# Reading a minibinder's interface with an XRE-family domain

The starting design is a 94-residue minibinder that rests its first and third helices against the XRE-family helix-turn-helix domain of a DNA-binding transcriptional regulator from Bacillota.

Starting design: SAKKLIEILEKFADYLAEKLDKQEDEDEESVKILEEAAKYGESVVSRVEKYEKKSKKSSKKEKKTYRTKLERLKLYIKIAKKYAKIIKKKLASQ

Target: MANIEKLRRKAKLSQMQLATAMGVTQGTVSQWETGEIKPRANKLIELAKILNCSIDELFATEDVKVG

This is the structural model for those sequences.
Amino acid sequence: MANIEKLRRKAKLSQMQLATAMGVTQGTVSQWETGEIKPRANKLIELAKILNCSIDELFATEDVKVG
Amino acid sequence: SAKKLIEILEKFADYLAEKLDKQEDEDEESVKILEEAAKYGESVVSRVEKYEKKSKKSSKKEKKTYRTKLERLKLYIKIAKKYAKIIKKKLASQ
Repeated sequence: MANIEKLRRKAKLSQMQLATAMGVTQGTVSQWETGEIKPRANKLIELAKILNCSIDELFATEDVKVG
Repeated sequence: SAKKLIEILEKFADYLAEKLDKQEDEDEESVKILEEAAKYGESVVSRVEKYEKKSKKSSKKEKKTYRTKLERLKLYIKIAKKYAKIIKKKLASQ
């Protein structure tokens, strides 16, 4: 998911730092960022918490649906 | 009771997480499955919130527990809607 990289950089975390916080490998974080794999649902919730963002922000590339 | 609310929330959160985690296809059937799961989840949330308003007997600890699980369920519902929207856009662009 391309938005993960943008939000990770905004939080000033390296891929390795995010991987450590998430309990996954750096390779897994790289695959999430390229879109090669999608994070499991519980990992998306953890990503939002660690990156201090909303689920909407994780999916935001002009997703304007509200509510 | 709070115990029943927690059980309902846990059961449906498990159901939704499983649907999200097993979803690999990007076809119209997958969109339908995700949208139906989200709609059903919203009805569960609505029922739980309605019962919460009518009952004030829960302990502070029990309230924190089911509020946490209610919020987690709401997040899974949102994720399901986001994936359904992404798949719809991909299908429309083919």

On binder helix 1, Leu20 touches target Ala41, while Asp21 lies against target Arg40 and hydrogen-bonds to Ala41's backbone. The binder's Leu20 backbone and loop residue Gln23 hydrogen-bond to target Lys38. Helix 3 covers the target's nonpolar Leu44, Ile45, Ile55 and Phe59, and binder Lys78 and Lys82 form salt bridges with target Asp56.

All structures and binding outcomes here are computed, with no experiment behind them. Each step edits the incumbent, the best binder so far.

## Step 1

Is predicted binding preserved, improved, or reduced following Asp21→Val?

Prediction: Greatly reduced. Valine's side chain cannot accept aspartate's hydrogen bond from the backbone of target Ala41, which may be why no reliable binding arrangement emerges. The starting design stays.

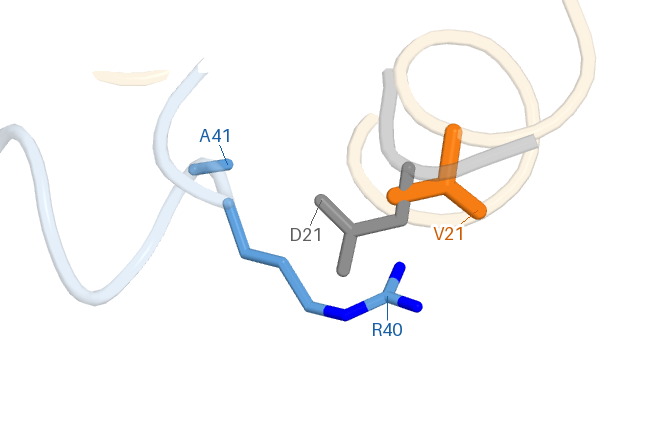
Asp21→Val overlaid on the earlier pose, with the old side chain gray, the new one orange, and target Arg40 and Ala41 blue. Only one of the repeated predictions is pictured each time, with dashes for its possible hydrogen bonds; the description keeps to bonds found in a majority of the models.

## Step 2

Is modelled binding worse or better with Asp21→Ala/Lys85→Leu?

Prediction: Far worse. The binder finds no convincing placement, and both edits are dropped. Binder Lys85, on helix 3, had no stable target contact, so losing Asp21's carboxylate is the likelier cause, though the edits are not separated.

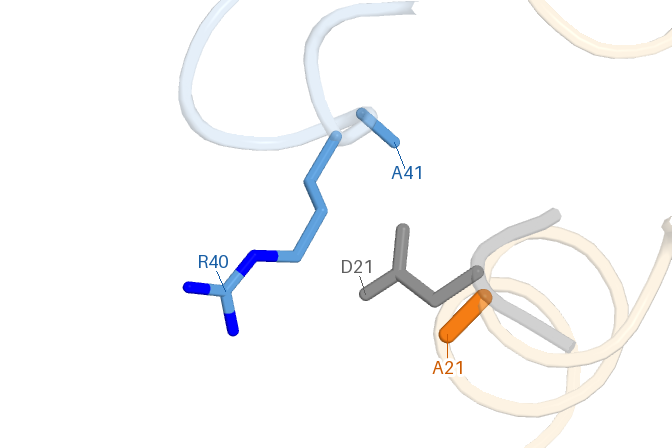
Asp21→Ala beside target Arg40 and Ala41.

## Step 3

Would Asp21→Thr be expected to make the binder hold the target any differently from the incumbent?

Prediction: Yes, much more weakly. The complex cannot be modelled with confidence. Threonine can hydrogen-bond, but its neutral, branched side chain seems a poor substitute for aspartate beside target Arg40.

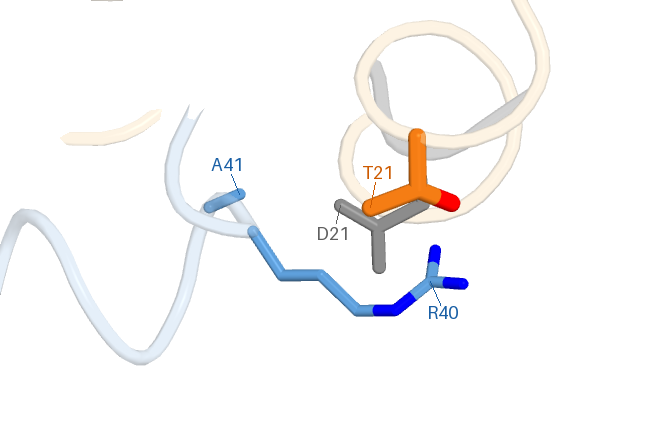
Asp21→Thr overlaid on the earlier pose, with target Arg40 and Ala41.

## Step 4

Could Arg72→Phe cost the binder some of its predicted grip?

Prediction: Yes, the grip loosens sharply. Phenylalanine keeps this helix 3 position against target Ile45. Elsewhere, binder Gln23 loses its backbone hydrogen bond to target Lys38, and binder Tyr83 leaves target Leu44 and Phe59. The rigid ring may shift how the binder sits, and it is not kept.

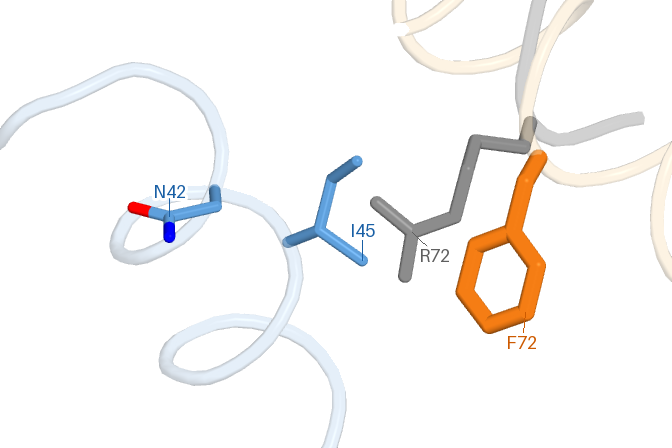
Arg72→Phe near target Asn42 and Ile45.

## Step 5

Does Lys82→His preserve, improve, or reduce computed binding?

Prediction: It improves it. On helix 3, lysine's salt bridge with target Asp56 gives way to a hydrogen bond, while contact with target Phe59 persists. A compact polar ring may suit this border between acidic and aromatic surface. His82 enters the incumbent.

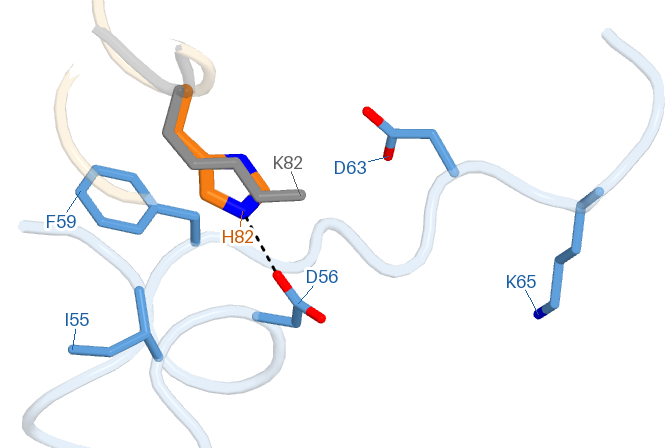
Lys82→His among target Ile55, Asp56, Phe59, Asp63 and Lys65.

## Step 6

Is predicted binding worse or better with Asp21→Ile?

Prediction: Much worse. No dependable pose results. Like valine, isoleucine offers only hydrocarbon to target Arg40 and the Ala41 backbone, probably leaving their polar groups without a partner.

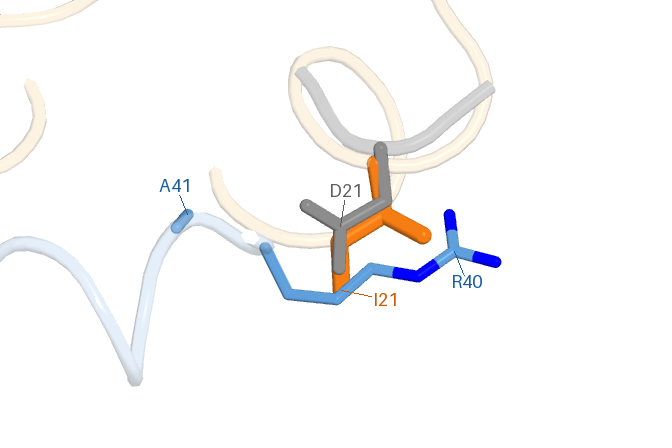
Asp21→Ile superposed on the earlier pose, beside target Arg40 and Ala41.

## Step 7

Would Ala17→Tyr/Tyr83→Gln leave the modelled design binding any differently from the incumbent?

Prediction: Yes, far more weakly. Binder Ala17, on helix 1, only grazed target Ala41, whereas Tyr83, on helix 3, lay against target Lys38, Leu44 and Phe59. The variant's placement is uncertain. Added bulk at 17, the missing ring at 83, or both could be responsible, and neither edit is kept.

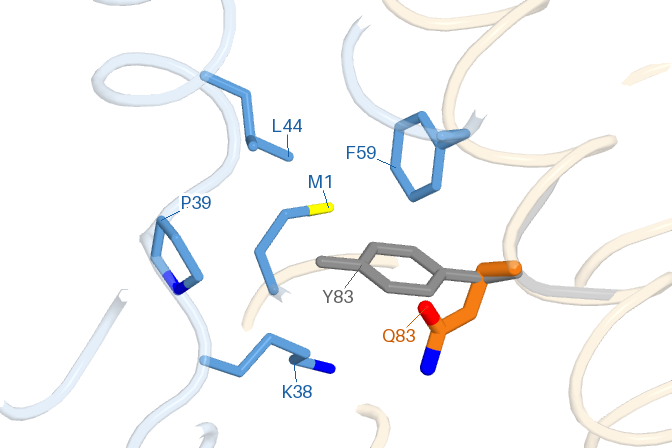
Tyr83→Gln overlaid on the earlier pose, with target Met1, Lys38, Pro39, Leu44 and Phe59.

## Step 8

Could Lys22→Ala loosen the binder's computed grip?

Prediction: No, the grip stays about as before. Neither side chain at this helix 1 position makes lasting contact with the target, which plausibly explains the tolerance. The incumbent keeps Lys22.

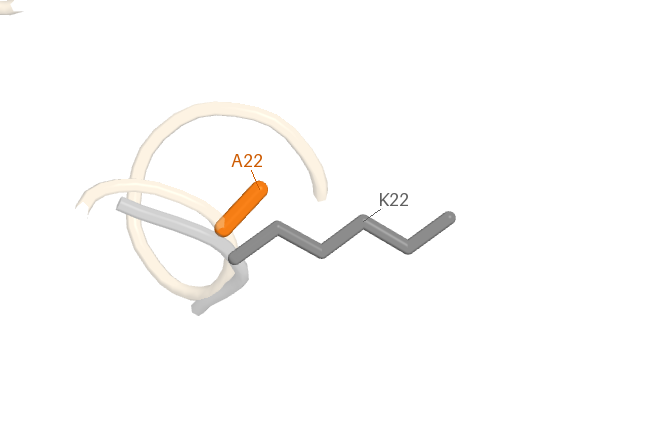
Lys22→Ala, with no target residue near enough to draw.

## Step 9

Is expected binding preserved, improved, or reduced following Asp21→Glu?

Prediction: Severely reduced. Glutamate retains the negative charge, yet no trustworthy pose emerges. Its extra methylene may misplace the carboxylate relative to target Arg40 and the Ala41 backbone, suggesting that charge alone is not enough.

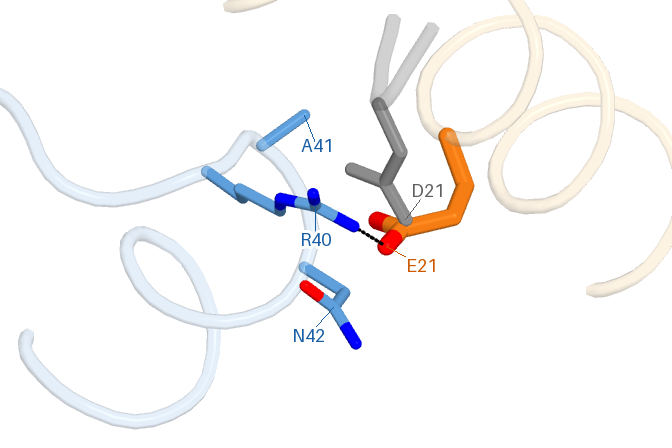
Asp21→Glu near target Arg40, Ala41 and Asn42.

## Step 10

Does Lys78→Arg make modelled binding worse or better?

Prediction: Neither; it is essentially unchanged. Both side chains reach from helix 3 to form a salt bridge with target Asp56, so either positive group appears adequate. Lys78 stays.

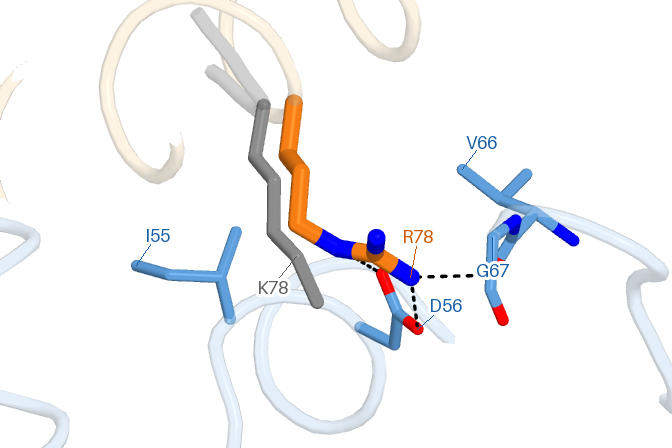
Lys78→Arg with target Ile55, Asp56, Val66 and Gly67.

## Step 11

Would Tyr83→Gln alone change how the binder is predicted to hold the target?

Prediction: Yes, it holds much more weakly. Glutamine only brushes target Lys38, Leu44 and Phe59, where tyrosine nestled against them. This largely nonpolar patch seems to need the ring's broad surface, so Tyr83 stays. This edit could suffice to explain step 7, leaving the effect of Ala17→Tyr unknown.

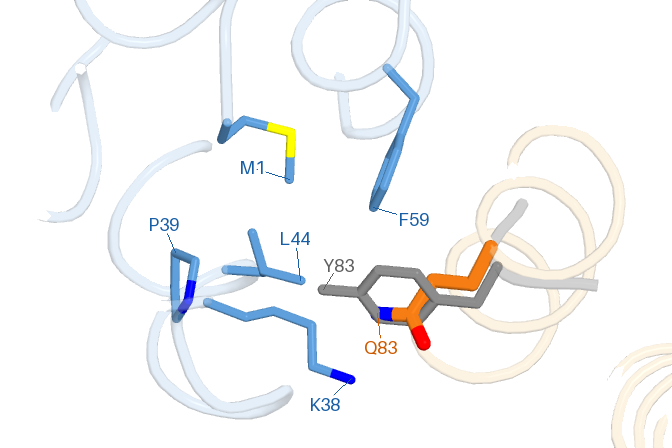
Tyr83→Gln among target Met1, Lys38, Pro39, Leu44 and Phe59.

## Step 12

Could Leu20→Glu cost the binder some of its modelled grip?

Prediction: Yes, the grip loosens. Glutamate still touches target Ala41, but the backbones of binder residues 20 and 23 both lose their hydrogen bonds to target Lys38. A charge in place of leucine may unsettle the end of helix 1. Leu20 is retained.

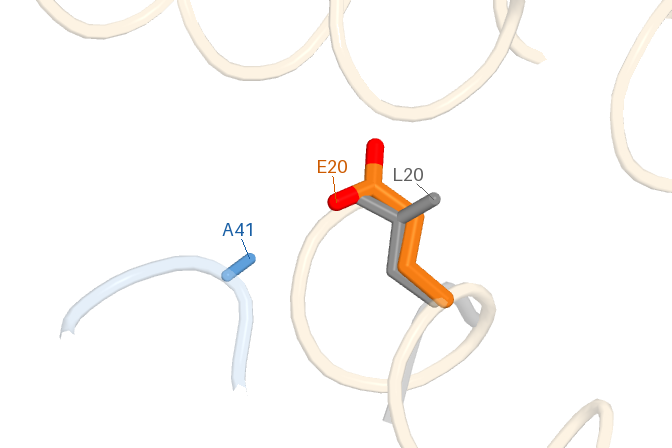
Leu20→Glu beside target Ala41.

## Step 13

Is computed binding preserved, improved, or reduced following Leu75→Met?

Prediction: Improved. On helix 3, both leucine and methionine touch target Ile45 and Ile55, so the contacts do not explain the gain. The flexible, unbranched chain may simply fit more comfortably. Met75 joins His82 in the incumbent.

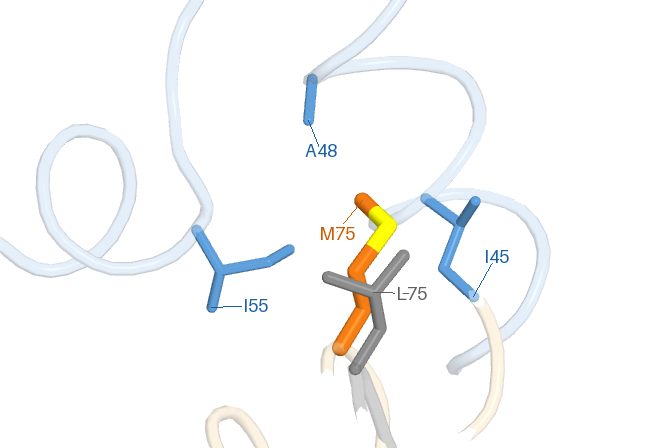
Leu75→Met with target Ile45, Ala48 and Ile55.

## Step 14

Is predicted binding worse or better with Ala17→Ile/His82→Arg?

Prediction: Far worse. Binder Arg82 trades histidine's hydrogen bond for a salt bridge with target Asp56 and still meets Phe59, while binder Ile17 loses alanine's faint contact with target Ala41. Binder Gln23 also loses its hydrogen bonds to target Lys38, and binder Tyr83 parts from target Leu44. Either edit could cause these wider losses, and both are dropped.

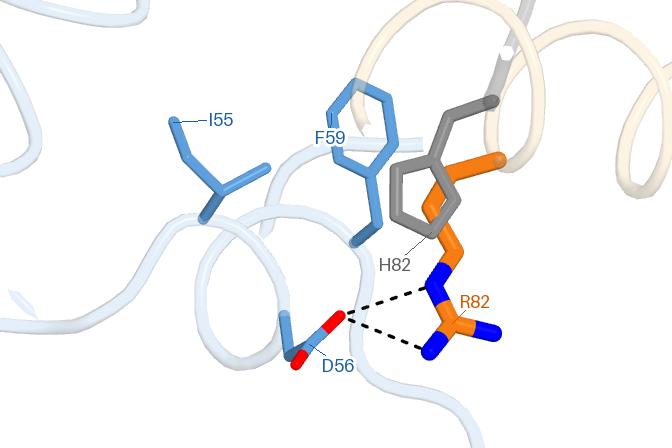
His82→Arg near target Ile55, Asp56 and Phe59.

## Step 15

Would Leu20→Asn/Asp21→Ser be expected to leave the design binding any differently?

Prediction: Yes, far more weakly. In the incumbent, Leu20 touches target Ala41, and Asp21 now shows a salt bridge with target Arg40 alongside its hydrogen bond to Ala41. The variant has no well-defined pose and is discarded. Losing aspartate probably contributes, though Asn20 may too.

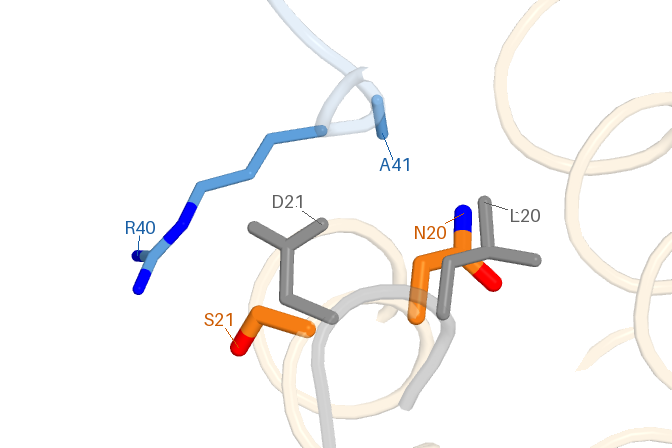
Leu20→Asn/Asp21→Ser beside target Arg40 and Ala41.

## Step 16

Could Asp21→Thr/Tyr76→Trp cost the binder any computed grip?

Prediction: Yes, a great deal. Binder Tyr76, on helix 3, rested on target Ala41 and Ile45, but the variant cannot be placed reliably. Thr21 alone already had this effect, so tryptophan provides no rescue and its own merit is unknown. Neither is kept.

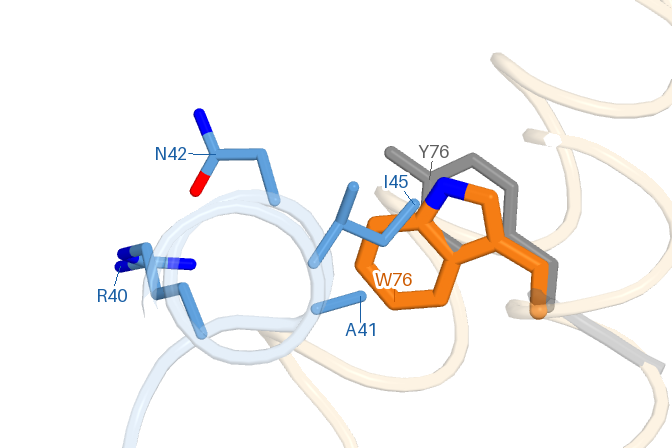
Tyr76→Trp overlaid on the earlier pose, with target Arg40, Ala41, Asn42 and Ile45.

## Step 17

Is modelled binding preserved, improved, or reduced following Leu70→His/Arg72→Asp?

Prediction: Improved. Binder Arg72 touched target Ile45 but held a positive charge near target Lys49, with which Asp72 instead forms a salt bridge. Position 70, also on helix 3, has no consistent target contact before or after. Binder Tyr76 and Ile79 gain contacts with target Asn42 and Ile45 respectively, while binder Gln23 loses a hydrogen bond to target Lys38. Turning repulsion into attraction is a plausible explanation, although neither edit is tested alone. Both are carried forward.

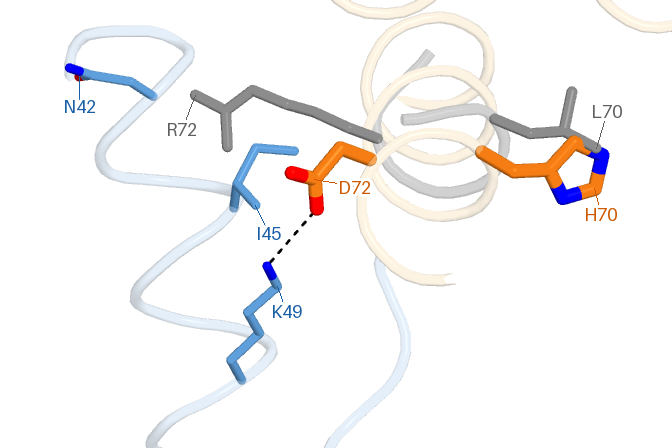
Leu70→His/Arg72→Asp with target Asn42, Ile45 and Lys49.

## The resulting design

The best design overall carries Leu70→His/Arg72→Asp/Leu75→Met/Lys82→His. Its interface is confidently modelled, and it is predicted to bind far better than the starting design.

Final sequence: SAKKLIEILEKFADYLAEKLDKQEDEDEESVKILEEAAKYGESVVSRVEKYEKKSKKSSKKEKKTYRTKHEDLKMYIKIAKHYAKIIKKKLASQ

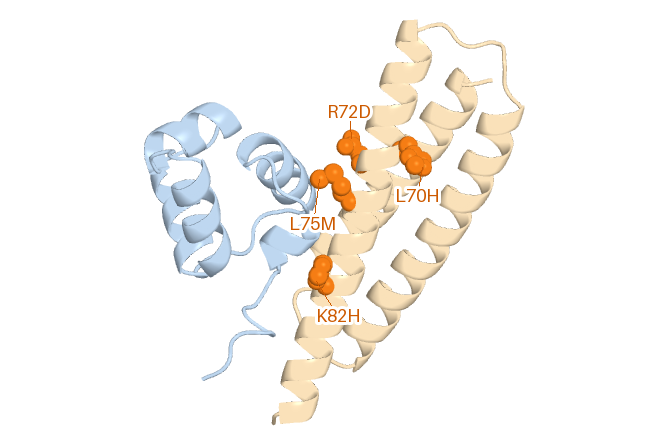
The final complex, with the target pale blue, the binder pale orange, and side chains that differ from the start as orange spheres.

## What this target wants from a binder

On binder helix 1, the predictions favor aspartate at 21, whose short acidic side chain meets both target Arg40 and the Ala41 backbone. Every variant replacing it fares far worse, even with glutamate. Beside it, leucine at 20 is preferred to glutamate.

On helix 3, they favor nonpolar and aromatic cover for target Leu44, Ile45, Ile55 and Phe59, particularly binder Met75 and Tyr83. Binder Tyr76, Ile79 and Ile86 complete that surface, though their individual contributions are untested. Around it, the favored binder has lysine or arginine at 78 and histidine at 82 facing target Asp56, and aspartate at 72, tested only alongside His70, facing target Lys49.

The predictions argue against replacing the binder's Asp21, exchanging its Tyr83 ring for glutamine, placing phenylalanine at 72, or combining Ile17 with Arg82. Those last two variants keep or add a local interaction while losing others, so an edit is best judged across the whole interface.